Designing a nanobody against an archaeal polyhydroxyalkanoate synthesis regulator

Target, the polyhydroxyalkanoate synthesis regulator: MKETIKRSLLVGIGLAAVTKPKVEKVLREFQKAGLIGTAQARDILSTVLREAKRQQKAVERHLRSRAEPWKRKADALAKKLEARGRAEVKKATRRMEREVR

Starting nanobody, numbered sequentially along the chain: QVQLQESGGGLVQAGGSLRLSCAASGSSISNDILGWYRQAPGKEREFVATIFSDGRTNYADSVKGRFTISRDNAKNTVYLQMNSLKPEDTAVYYCAVIEVDYREIKILARYWGQGTQVTVSS

Predicted structure:
């Protein structure tokens, strides 16, 4: 019972289908029904929450690493467009200077 | 579908003993999770004891050491031996068959008996 519940909750957390409040509610319901003891409920809760935090940190690191190249590409493009804009202004300025004679 | 019938309740003096029985009909309960619950007037029904098909048991803290749940699969019956009874144990006692969905982690069904009154006088 305890291990089966633990496994199923960990899968649900990993799929982002189960939230922390939902885990707590489910464990209270099972405890009230007498399907798990108080010590078992604490063990399941601590284990599931600990693993969920580890998985969340891993996902955050992965997403952050994928976002960093996008930030660099966006910045590089902005710098290229800015430089192109300055070059066009410079060309227009020189043209006006020649035509004023 | 299972039908449950409790018996063995009654009036008993504090310190006394009672044995509750819950006979099942309609299907075998040998592979089921079985439990005893109780409801005092004005209170929610509360867990007393459970027994799993592999023989493991759980007890509410308030009854540990005083109550014993058991089953006799040959008679399709679950029992609750109640010793050292206290006035606080006064309630209607229900037996139940519990079904759990391990995939969705929820209690699917409970099949309840009609209950048997236990009254413990001081």

All structures and binding changes here come from a computer model's assessment of each interface, not from measurement.

1. What do the CDR3 replacements Y102Q and I105L do to the starting nanobody? Prediction: binding is essentially unchanged, and the starting design remains the baseline. Like tyrosine, Q102 lies against target M1 and T4 and hydrogen-bonds through its backbone to S8, so the ring seems dispensable. L105 keeps target I5, S8, L9 and V26 but loses F30.

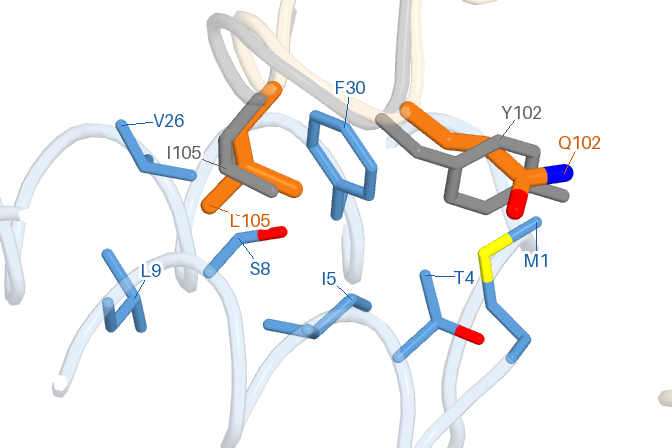
I105L and Y102Q near target M1, T4, S8 and F30, with old side chains gray, new ones orange and target residues blue. The close-ups each come from a single predicted structure, whose polar contacts are dashed; the text counts only contacts that most of the models share.

2. How does the baseline respond to F52W in CDR2 and K106L in CDR3? Prediction: binding is reduced, and neither is kept. Binder F52 rests on target M1 and L35, while K106 only grazes F30. The mutant cannot be placed reliably, leaving the cause open.

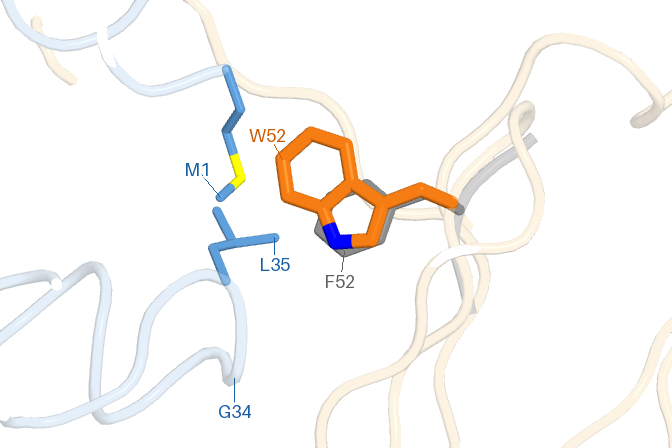
F52W beside target M1, G34 and L35.

3. What follows from N58W in CDR2 together with Y102Q? Prediction: the mutant binds more weakly and is set aside. Its position is uncertain, but Y102Q was tolerated in mutant 1, so suspicion falls on replacing binder N58, whose small amide hydrogen-bonds to the backbone of target G34.

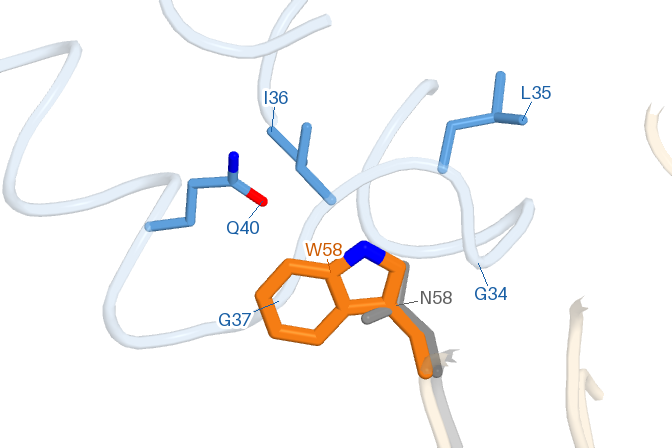
N58W beside target G34, L35, I36 and G37.

4. What is the effect of I33M in CDR1 with I107L in CDR3? Prediction: a large loss, so the baseline stands. Both isoleucines contact target L35, and I107 also meets F30. The replacements are still hydrophobic, so shape may matter here, though no dependable pose supports that inference.

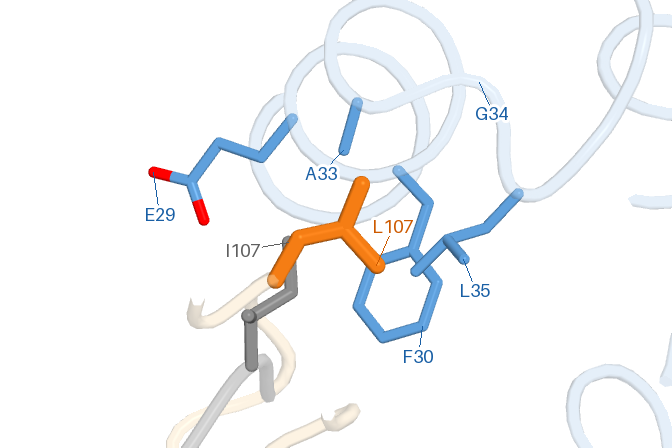
I107L, overlaid on the earlier pose, near target F30, A33 and L35.

5. How does a mutant with F52I, I105L and the CDR3 replacement R110L fare? Prediction: it is far inferior by the score and is discarded. Binder R110 only brushes target A33, and I105L was tolerated before. Removing the binder's ring from target M1 and L35 may be costly, but the binding geometry is unresolved.

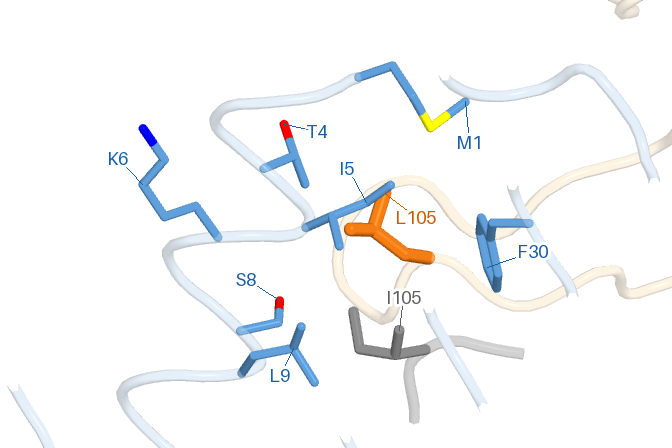
I105L, overlaid on the earlier pose, near target I5, S8, L9 and F30.

6. What happens with R56A in CDR2 plus V100I and R110D in CDR3? Prediction: the modelled interface deteriorates, and the baseline stays. The binder's arginines only skim target M1 and A33, while V100 contacts F30. The mutant is more negatively charged, but without a reliable pose, charge and fit cannot be separated.

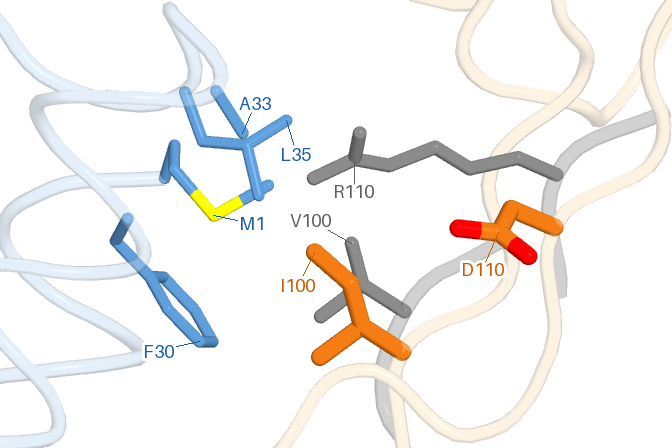
V100I and R110D with target M1, F30, A33 and L35.

7. What comes of pairing Y102L and I107P in CDR3? Prediction: binding is improved, and this becomes the baseline. Isoleucine 107 met target F30 and L35, whereas proline meets E29, F30 and A33. L102 only grazes target T4 and S8, giving up the backbone hydrogen bond. Binder V100 gains M1, and I105 loses I5 and F30. Proline may brace the loop against the target helix, but neither replacement is tested alone.

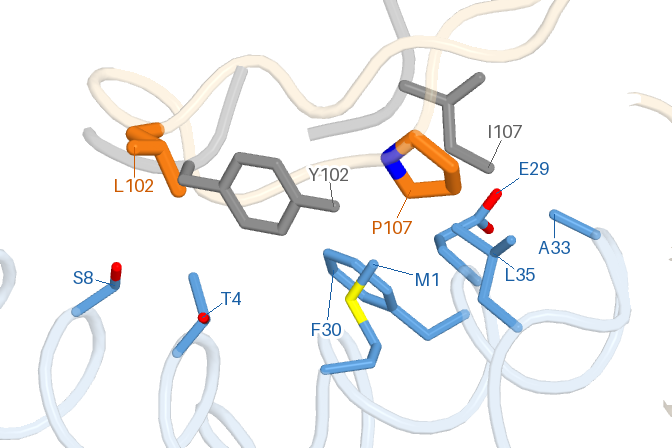
I107P and Y102L with target T4, S8, E29, F30 and A33.

8. How do F52W, R56T and I105L affect this baseline? Prediction: binding is reduced, and none is adopted. W52 adds target I5 and a hydrogen bond to the L35 backbone, T56 touches M1 and Q40 lightly, and L105 trades L9 for G12. Meanwhile, binder N58 loses its bond to G34, Y37 its packing against A33 and V100 its contact with M1. These losses may outweigh the additions.

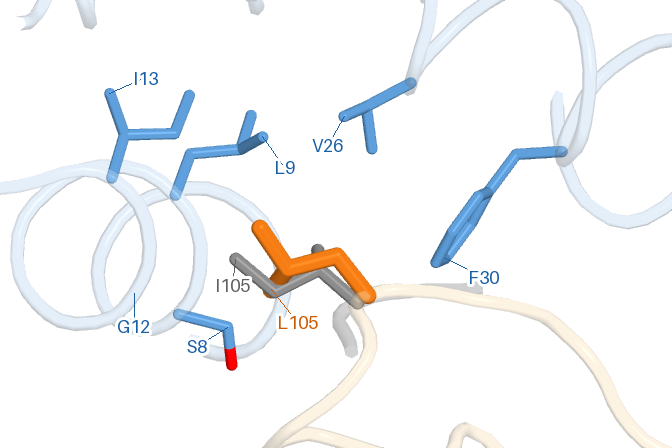
I105L among target S8, L9, G12 and V26.

9. What results from V100I and D101T in CDR3? Prediction: a large loss, leaving the baseline in place. I100 keeps target M1 and F30 and adds L35, while binder position 101 has no steady contact with either side chain. The contacts do not explain the result.

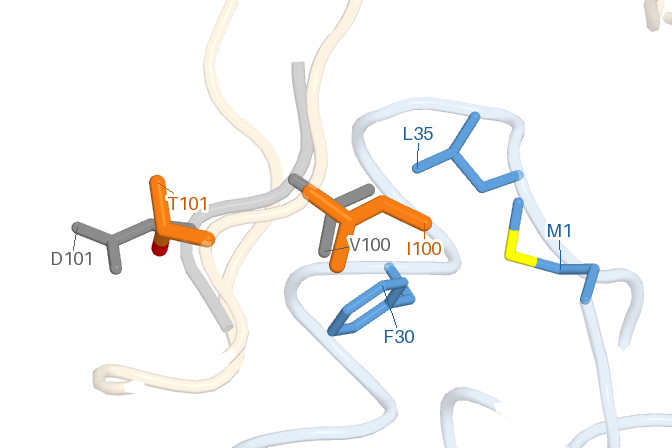
V100I and D101T with target M1, F30 and L35.

10. What if F52W and R56T come with V100W? Prediction: the mutant binds more tightly, and all three enter the baseline. Valine 100 reached target M1 and F30, whereas tryptophan spans T4, S8, F30 and L35 and hydrogen-bonds to S8. W52 adds target T4, I5 and a bond to the L35 backbone. T56 settles against M1, and binder D54 bonds to that residue's backbone, although N58 loses its G34 bond. Mutant 8 shared the CDR2 replacements, so W100, with its broad ring and hydrogen-bond donor, plausibly makes the difference, though leaving out I105L may also count.

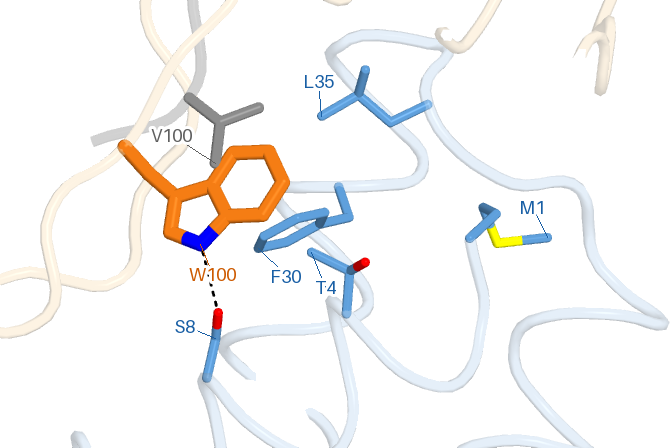
V100W among target T4, S8, F30 and L35.

11. How does the baseline take I33R and P107E? Prediction: binding is greatly reduced, and both are dropped. Binder I33 contacts target L35, and P107 now lies against E29, F30, A33 and L35. Charges probably suit this largely nonpolar patch poorly, and E29 could repel a glutamate, but no trustworthy pose emerges.

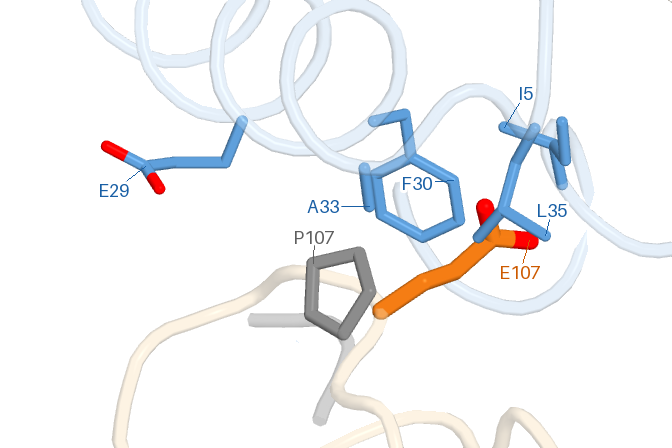
P107E, overlaid on the earlier pose, near target E29, F30, A33 and L35.

12. What do I105L and L108Y in CDR3 bring? Prediction: the modelled interface improves, and both are carried forward. Like the baseline's isoleucine, L105 contacts target S8, L9, G12 and V26, but it exchanges F30 for I13. Binder position 108 makes no steady contact before or after. Since I105L brought no gain in earlier combinations, any benefit may depend on the remodelled surroundings, or Y108 may act indirectly.

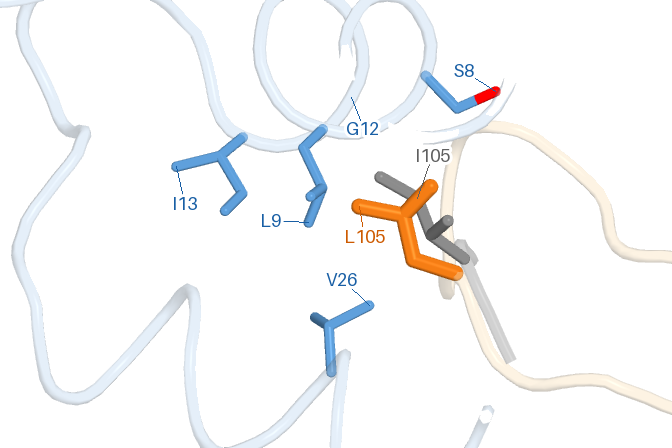
I105L near target L9, G12, I13 and V26, with the old binder overlaid on the new pose.

13. What is the outcome of L102Q, L105Y and P107L? Prediction: the mutant binds far more weakly and is not kept. Binder L102 contacts target S8, L105 sits among small and aliphatic helix residues, and P107 covers the F30 patch. Tyrosine may be too bulky and leucine may loosen the loop, but the mutant's placement is too doubtful to tell.

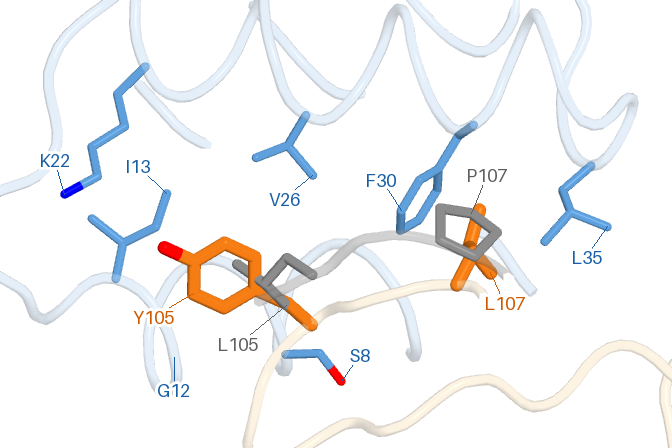
L105Y and P107L with target G12, I13, V26, F30 and L35.

14. Where do N58G, L105F and P107A lead? Prediction: to a large loss, so the baseline holds. Binder N58 now hydrogen-bonds to the backbone of target L35 and G37 and leans on I36, which glycine has no side chain to do. The mutant also puts an aromatic ring at binder 105 and removes the proline. With no credible pose, any of these could be responsible.

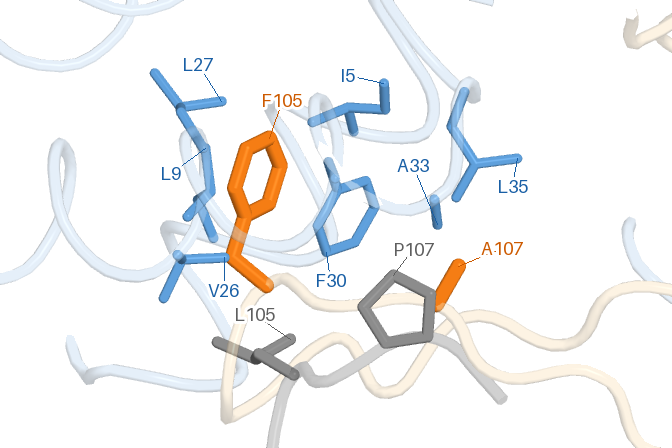
L105F and P107A, overlaid on the earlier pose, near target L9, V26, F30 and A33.

15. How does N31S in CDR1 combine with N58L and L105I? Prediction: the mutant is far inferior by the score and is dropped. Binder position 31 makes no steady contact either way, and I105 swaps target I13 for F30. L58 touches target G34, I36 and G37 but cannot form asparagine's hydrogen bonds. Binder W52 and D54 also lose their bonds to the target backbone, suggesting that CDR2's polar contacts depend on one another.

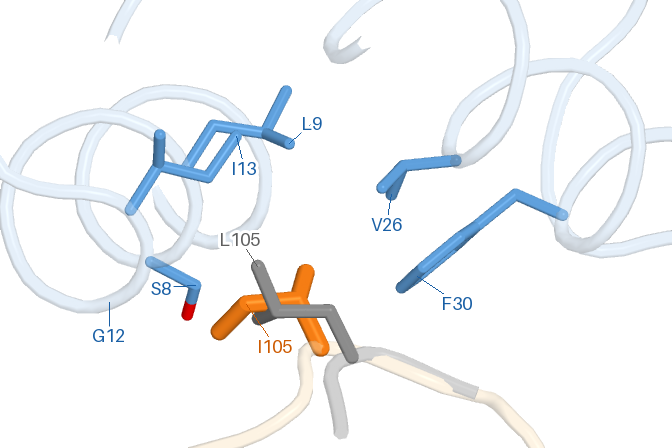
L105I among target L9, G12, I13, V26 and F30.

16. What do N58D and P107A do together? Prediction: binding falls sharply, and the baseline is retained. Aspartate matches asparagine in size but cannot donate a hydrogen bond to the target loop, and alanine offers target F30 less surface than proline. Either could matter, and the pose is too uncertain to decide.

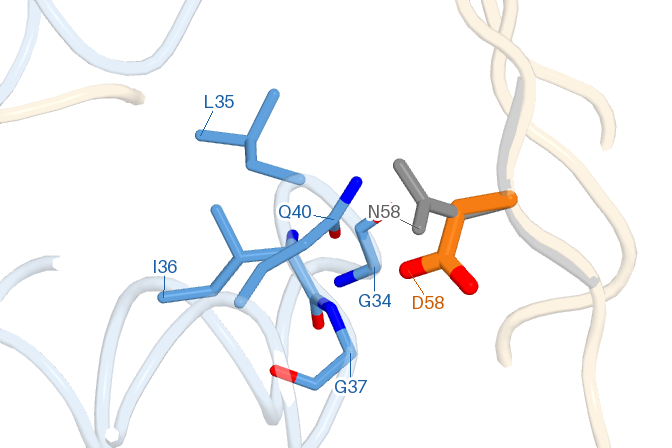
N58D, overlaid on the earlier pose, beside target L35, I36 and G37.

17. What is the effect of L102Y with L105E? Prediction: the modelled interface deteriorates badly, and neither is kept. Y102 leaves target S8 and only grazes G12. E105 retains just V26, losing S8, L9, G12 and I13, while binder I33 and W100 both lose L35. Tyrosine occupied position 102 in the starting design, so a charge in the hydrophobic site is the likelier cause.

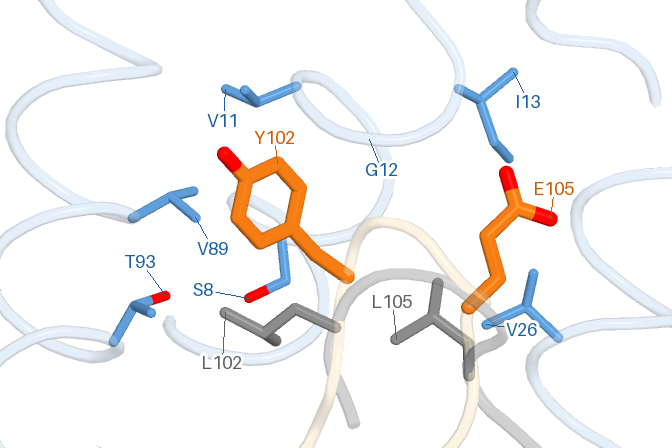
L105E and L102Y with target S8, G12, I13 and V26.

The best design is mutant 12, carrying F52W, R56T, V100W, Y102L, I105L, I107P and L108Y. It is predicted to bind far better than the starting nanobody, with moderate confidence in the modelled interface.

Final sequence: QVQLQESGGGLVQAGGSLRLSCAASGSSISNDILGWYRQAPGKEREFVATIWSDGTTNYADSVKGRFTISRDNAKNTVYLQMNSLKPEDTAVYYCAVIEWDLRELKPYARYWGQGTQVTVSS

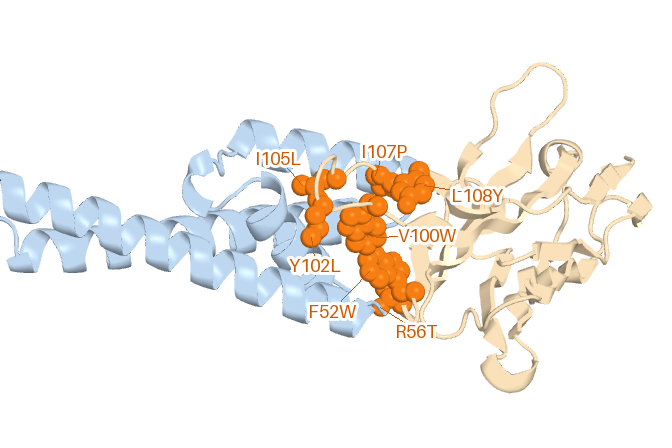
The final complex, with the target pale blue, the binder pale orange and side chains that differ from the start as orange spheres.

The predictions favor a binder that covers the target's hydrophobic helix surfaces and hydrogen-bonds to the backbone around G34 to G37. In CDR3, they favor tryptophan at 100 to bridge target S8, F30 and L35, leucine at 105 against L9, I13 and V26, and proline at 107 against F30 and A33. Binder position 102 appears more tolerant. In CDR2, they favor W52 alongside W100, with polar D54 and N58 bonding to the target backbone. Binder I33 and I98 add hydrophobic cover for target L35, while Y37, F47 and T50 hold A33 and G34.

The predictions discourage charges at binder positions 33, 105 and 107, aromatic rings at 105, and replacing N58 or P107. Every mutant combined replacements, so these preferences for individual positions remain inferences.